Researcher: The target is a cupin domain-containing protein from Sporosarcina: MIKRVKETSCLENLHQGCGRVHIQKNLTEEDQVEGLALFATVIVEPHASIGYHLHTKDAEAYYILRGEGIFLNHLEERVPVKAGDLCLITKGQSHGLENPHDMEIELIAIVY

The starting nanobody, numbered sequentially, is: EVQLVESGGGLVQAGGSLRLSCVASGINVKDYDFAWYRQPPGNERDWVATIDPEKTKYADSVKGRFTVSRDNAKNTLYLQMNSLEPEDTATYYCWDDTRFIWGQGTLVTVSS

Co-folded model of the target and the binder:
């Protein structure tokens, strides 16, 4: 099966962050794929963020496709990230992502 | 399959109160993070409040007026809205922060 043309949602202040984040779910409930809670393409607008938040029951990875940003890791450390980087937290950890730049960040978000 | 179903919206006069409900199925509300978002006419969905196992958070525009809660026995999330203002007019959505699943929304109209 080939999936093309996906709905995109625009959210303001995702996880108590700021600005706008665009989310495109690459897999949906209809696809009947088990083992993943989320597989999405996420665009973080210039000067926007995904707020710092806890994952109590799952893990999440951000794979950066393009752009540069600041990943807030499980220790609340601010770590520069760029295209090609994998930003991972595991169950019981918190994370966030900030875009302080004039260019979008595009990433793949996977929750499992 | 995870589903979220909102109810309780309607027309209310300014200064009034409404209680929104979000009934979840396929997931236990006690174990995961949920949020309320709202979409004013002609605008993007904007974060209102988050409820997680540890804490609740509110947008500044609703602090002191809105309260989130959960009833684990009924697998239901609530948004108690007091001192409603015309600018609170929006479609209110329940949101699964993990799977990025929306409910269908419930319309709240606040008249002056």

Modeller: Nothing here has been made or tested; all structures and binding effects are predictions.

Researcher: Does Tyr32Thr, in CDR1, loosen the binder's hold?

Modeller: Yes, the predicted hold weakens. Tyr32 rests against the target's Lys57, which threonine may be too short to reach, but the variant has no reliable pose to inspect.

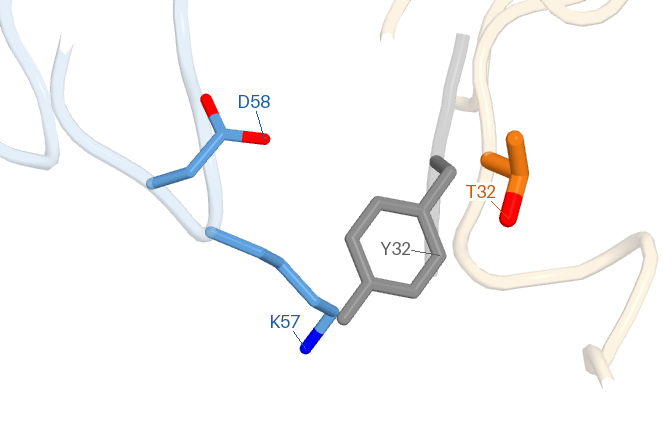
Tyr32Thr near target Lys57 and Asp58, with the old side chain gray, the new orange and target residues blue. Each close-up shows one of several predicted models, with close polar atoms joined by dashes; the text follows the consensus of the predictions, so the two can differ.

Researcher: How does Asp52Gly/Glu54Leu, in CDR2, rank against the parent sequence?

Modeller: Above it in predicted binding, so both mutations carry forward. Neither acid had a steady contact. Now Gly52 grazes target Gln16, and Leu54 brushes target Tyr52 and His53, rings that may suit a nonpolar neighbour. The binder also shifts, giving up framework contacts with target Cys10 and Glu12 while its Tyr32 hydrogen-bonds to target Asp58.

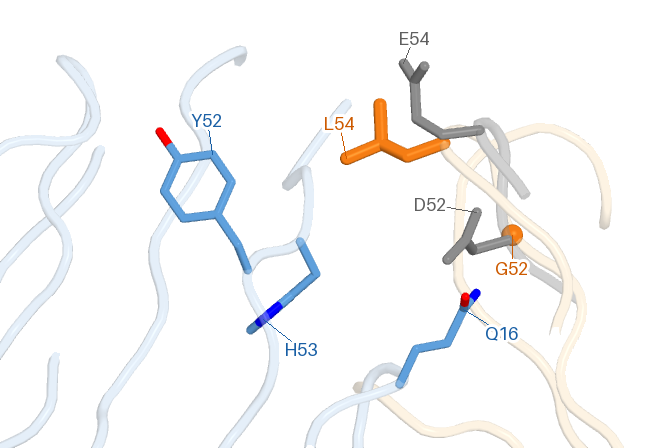
Asp52Gly/Glu54Leu near target Gln16, Tyr52 and His53, with the old binder overlaid on the new pose.

Researcher: Does Thr50Ser/Arg99Pro favour complex formation?

Modeller: It is predicted to disfavour it strongly, and no dependable pose emerges. Thr50 lay against target Gln16, while Arg99 in CDR3 touched target Ala37 and formed a salt bridge with Asp58. Proline cannot supply that charge, though either mutation could contribute.

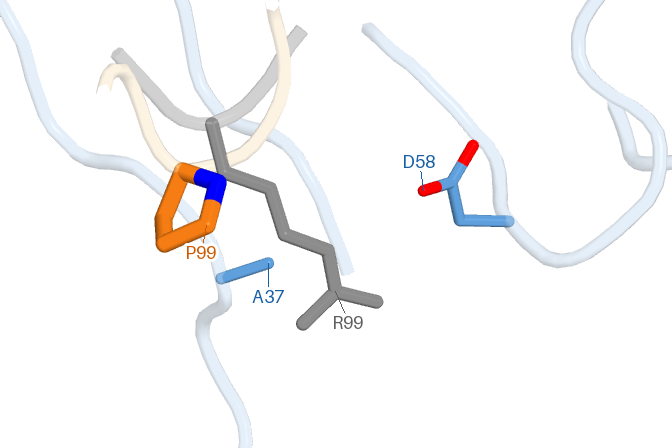
Arg99Pro near target Ala37 and Asp58.

Researcher: Is Asp97Pro an improvement?

Modeller: No, a predicted regression. Proline keeps the backbone hydrogen bond to target His15, but loses aspartate's side-chain bond to that residue's backbone and its contact with target Leu14. This loop seems to need a polar partner.

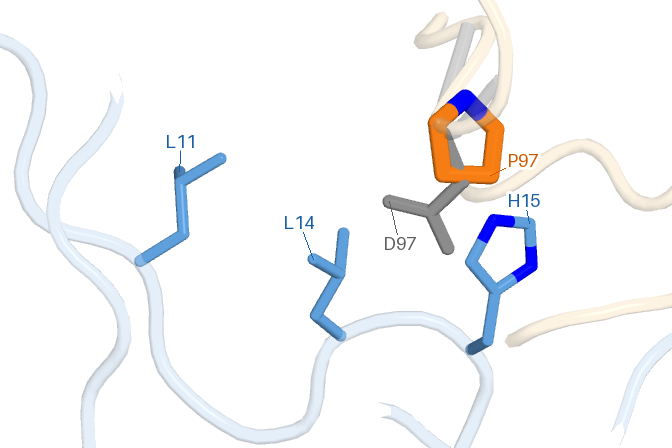
Asp97Pro near target Leu11, Leu14 and His15.

Researcher: Does Thr50Gln/Leu54Thr weaken the hold?

Modeller: Yes, in the prediction. Gln50 adds a hydrogen bond to the backbone of target Gln16, but Thr54 loses leucine's light touch on target Tyr52 and His53, and binder Tyr32 leaves target Asp58. An extra hydrogen bond need not pay for losses elsewhere.

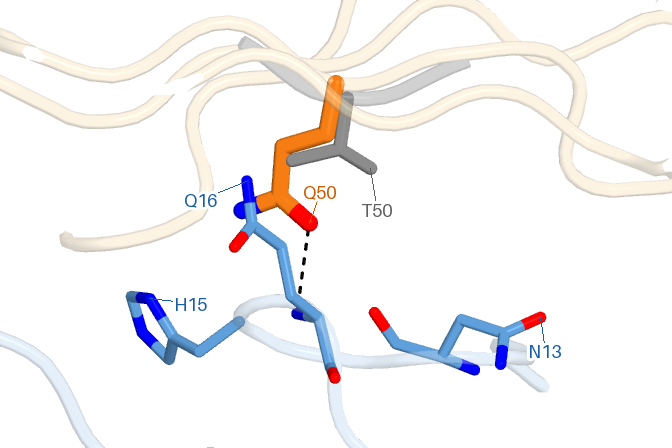
Thr50Gln near target Asn13, His15 and Gln16.

Researcher: Where does Gly52Glu rank?

Modeller: About level in predicted binding, so the parent sequence stays. Either residue only skims target Gln16, and binder Tyr32 trades target Asp58 for Lys57. Glycine looks dispensable, hinting that Leu54 mattered more in the earlier pair.

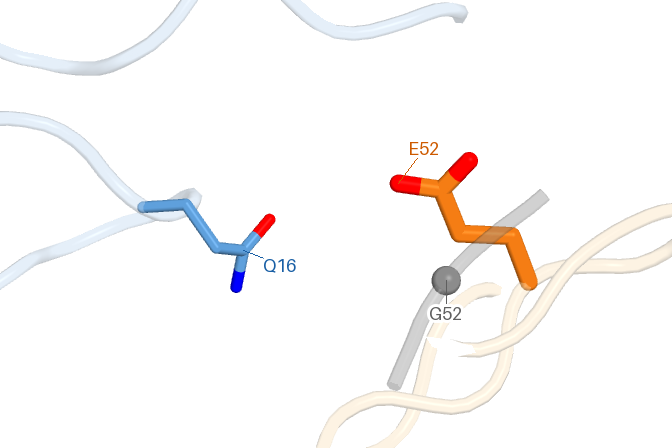
Gly52Glu beside target Gln16.

Researcher: Is the complex favoured by Asn28Asp/Lys30Ser?

Modeller: Favoured, by prediction, and both are kept. Neither CDR1 position had a stable contact. Asp28 now forms a salt bridge with target Lys57, as does binder Asp31, while Ser30 stays unengaged. Adding an acid and removing a lysine could both help near that positive charge.

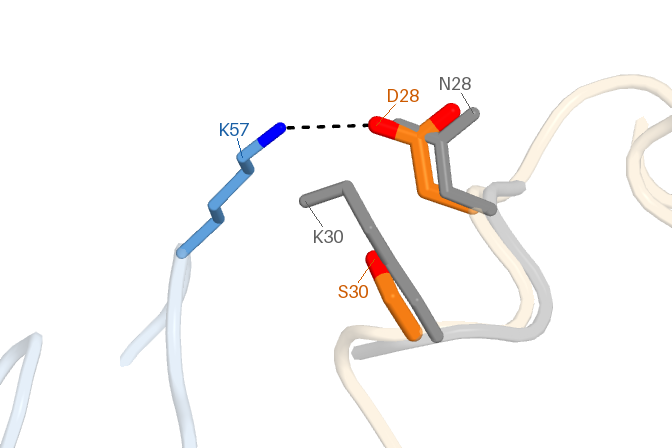
Asn28Asp/Lys30Ser near target Lys57.

Researcher: Does Pro53Leu improve binding?

Modeller: No, predicted binding falls. Both residues lean on target Leu54, but binder Asp28 loses its salt bridge and Tyr32 its packing against target Asp58. Proline's rigidity may help position the neighbouring loops.

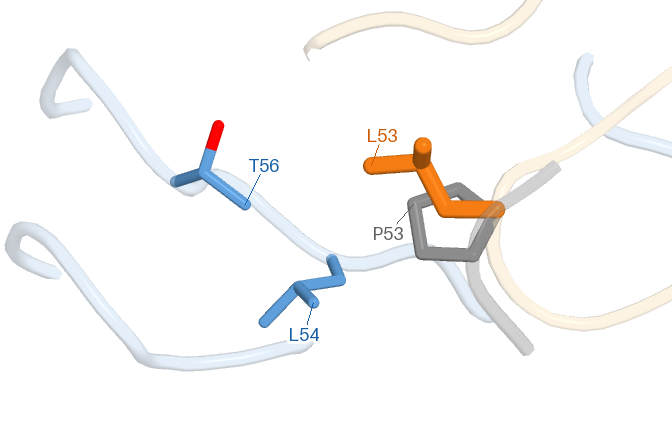
Pro53Leu near target Leu54 and Thr56.

Researcher: Does Arg99Asp reduce the hold?

Modeller: Yes, the modelled hold drops sharply. The salt bridge to target Asp58 disappears, and aspartate only grazes target Lys25, Ala37 and Leu38. This single mutation suggests that arginine's charge, reach or both are important.

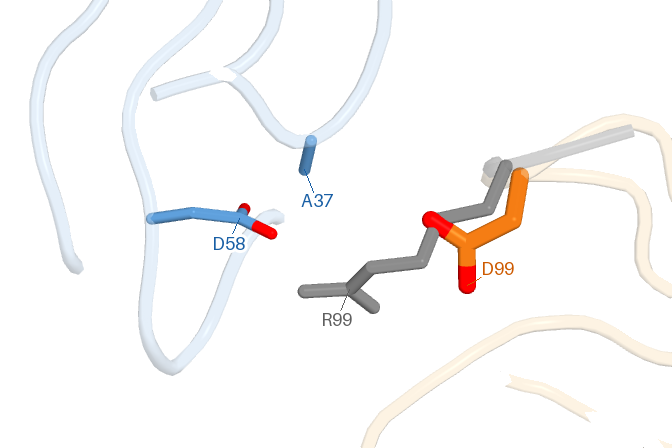
Arg99Asp near target Ala37 and Asp58.

Researcher: How does Tyr32Phe compare with the parent sequence?

Modeller: Far below it in predicted binding. Without the hydroxyl, the ring cannot hydrogen-bond to target Asp58 and settles against Lys57, while binder Asp28 loses its salt bridge. The Asp58 bond also vanished with Gly52Glu at no evident cost, so the wider rearrangement probably matters too.

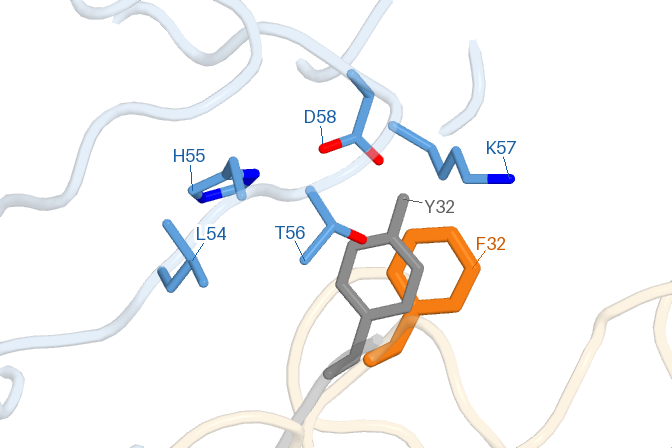
Tyr32Phe beside target residues Leu54 through Asp58.

Researcher: Does Lys55Gly favour the complex?

Modeller: It is predicted to, and it joins the parent sequence. Position 55 gives up packing against target Gln16 but retains its backbone hydrogen bond there. Binder Lys57 gains a bond to the backbone of target Gly17, and Trp47 engages target Glu12. Glycine's flexibility may let CDR2 settle more comfortably.

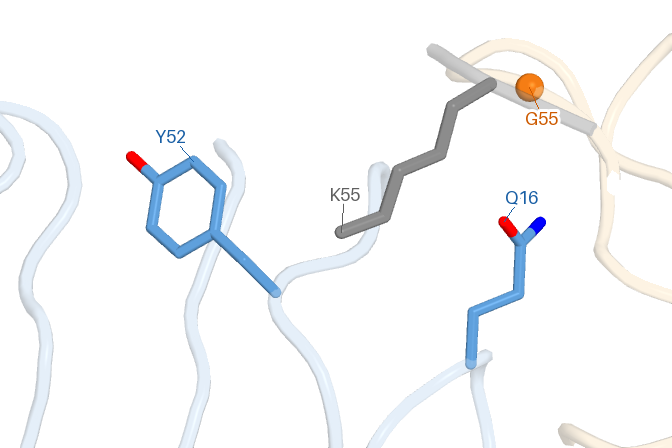
Lys55Gly near target Gln16 and Tyr52.

Researcher: Is the binder improved by Lys57Pro/Ile101Phe?

Modeller: No, it regresses in the prediction. Pro57 still meets target Gln16 but cannot donate lysine's hydrogen bond to Gly17. Like isoleucine, Phe101 makes only glancing contact around target Lys25, so its bulk appears to add little.

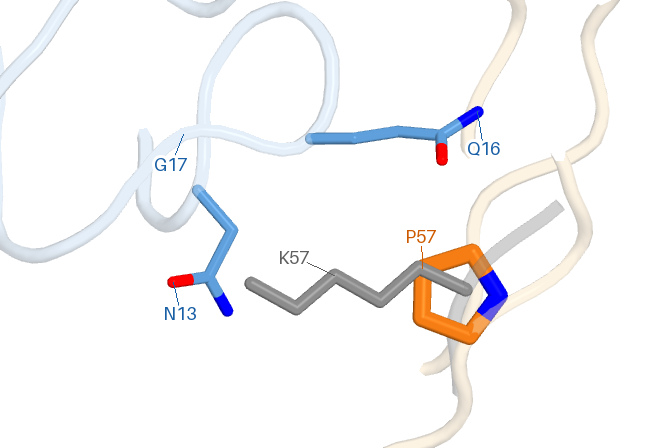
Lys57Pro near target Asn13, Gln16 and Gly17.

Researcher: Does Tyr32Pro/Arg99Phe loosen the hold?

Modeller: Yes, greatly, as modelled. Both original residues bonded to target Asp58, and neither replacement can. Pro32 merely brushes target Leu54, Phe99 skims target Lys25, and binder Asp31 loses its bonds to target Thr56 and Lys57.

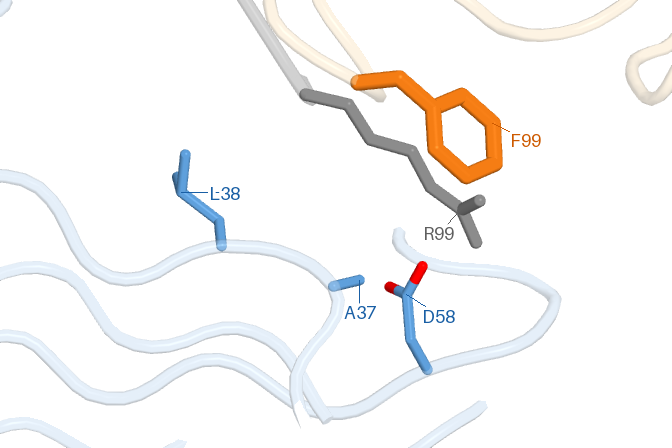
Arg99Phe near target Ala37, Leu38 and Asp58.

Researcher: Where does Leu54Tyr/Lys57Thr rank?

Modeller: Higher in predicted binding, making it the new parent sequence. Tyr54 keeps leucine's contacts with target Tyr52 and His53 and extends to Ser94, adding a hydrogen bond. Thr57 exchanges the bond to target Gly17 for one to Gln16. Either could account for the gain.

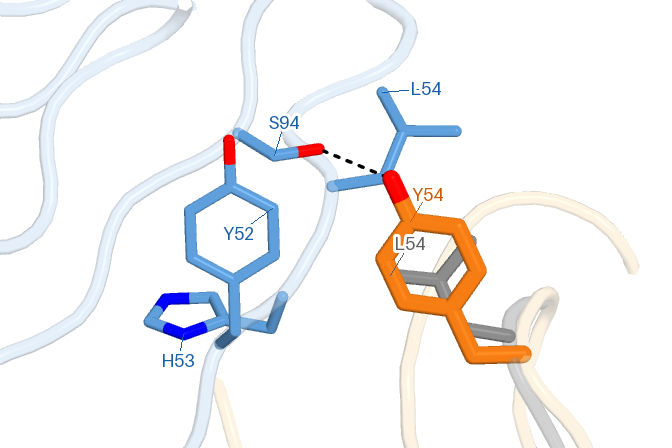
Leu54Tyr near target Tyr52, His53, Leu54 and Ser94.

Researcher: Is complex formation favoured by Thr57Lys/Asp97Arg?

Modeller: It is heavily disfavoured in the prediction, with no trustworthy pose. Thr57 bonded to target Gln16, and Asp97 to His15. Lysine was tolerated at binder position 57 earlier, so I suspect the long, positive arginine, which cannot accept hydrogen bonds as aspartate does.

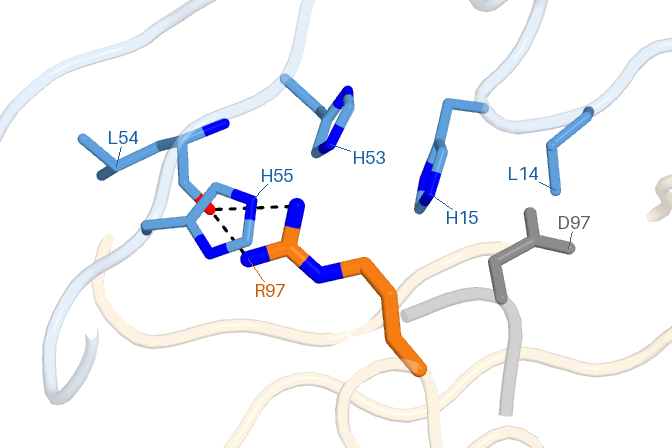
Asp97Arg near target Leu14, His15, His53 and His55.

Researcher: Does Asp28Asn/Tyr54Asp improve binding?

Modeller: No, it is a computed regression. Neutral Asn28 only grazes target Lys57, with no salt bridge, and Asp54 loses tyrosine's contacts with target Tyr52, His53 and Ser94. Their separate costs are unknown.

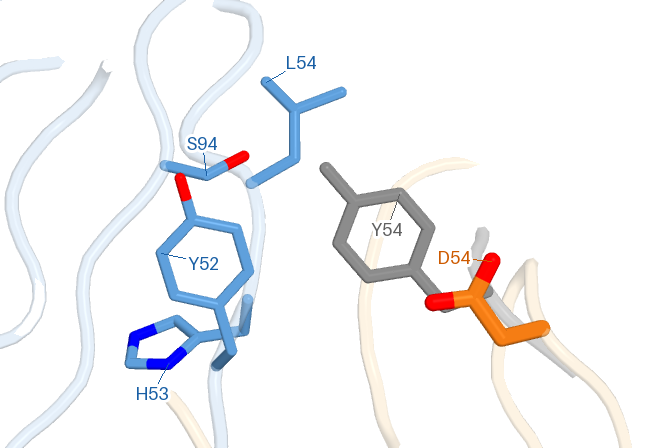
Tyr54Asp near target Tyr52, His53, Leu54 and Ser94.

Researcher: Does Asp31Glu/Phe100Gly reduce the hold?

Modeller: Yes, the predicted loss is large, and the pose moves. Glu31 keeps the salt bridge to target Lys57 but loses Thr56. Phe100 nestled among target Leu11, Leu14, Ile23, Lys25, Leu38 and Ala40, whereas glycine just touches Lys25. Vacating that largely hydrophobic patch is probably the greater harm.

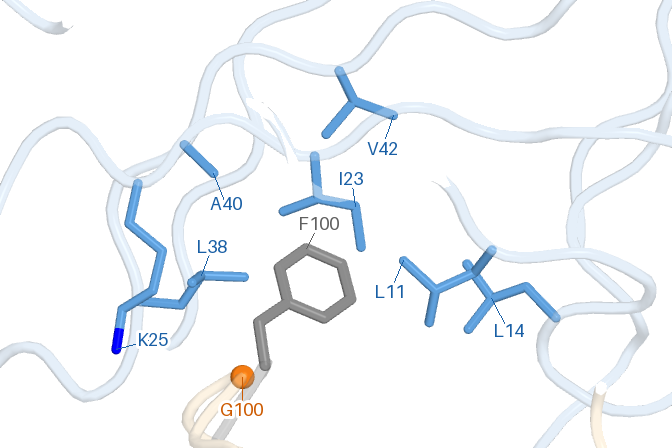
Phe100Gly near target Leu11, Leu14, Ile23, Lys25, Leu38, Ala40 and Val42.

Researcher: Which design comes out best?

Modeller: The parent sequence from the Leu54Tyr/Lys57Thr step. It carries Asn28Asp/Lys30Ser/Asp52Gly/Glu54Tyr/Lys55Gly/Lys57Thr and is predicted to bind far better than the start, with a confidently modelled interface.

Its sequence is: EVQLVESGGGLVQAGGSLRLSCVASGIDVSDYDFAWYRQPPGNERDWVATIGPYGTTYADSVKGRFTVSRDNAKNTLYLQMNSLEPEDTATYYCWDDTRFIWGQGTLVTVSS

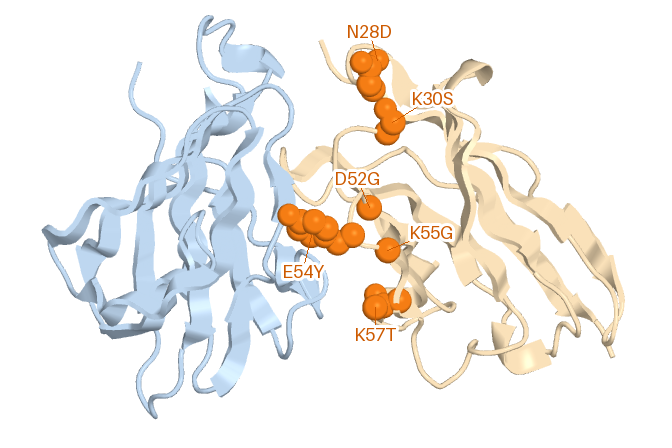
The final complex, with the target pale blue, the binder pale orange and side chains differing from the start as orange spheres.

Researcher: What does this target want from a binder?

Modeller: The predictions favour Arg99 and Tyr32 facing target Asp58, and acids at binder positions 28 and 31 beside target Lys57. In CDR3, they favour a large nonpolar residue such as Phe100 on the hydrophobic patch, and Asp97 against target His15. In CDR2, they favour rigid Pro53, tyrosine at 54 reaching target Ser94, and Gly55 and Thr57 hydrogen-bonding to target Gln16, while position 52 looks permissive.

They argue against replacing Tyr32, even with phenylalanine, reversing the charge at 99, or putting proline at 97. With less certainty, since these mutations came in pairs, they also disfavour short polar residues at 54, arginine at 97 and glycine at 100.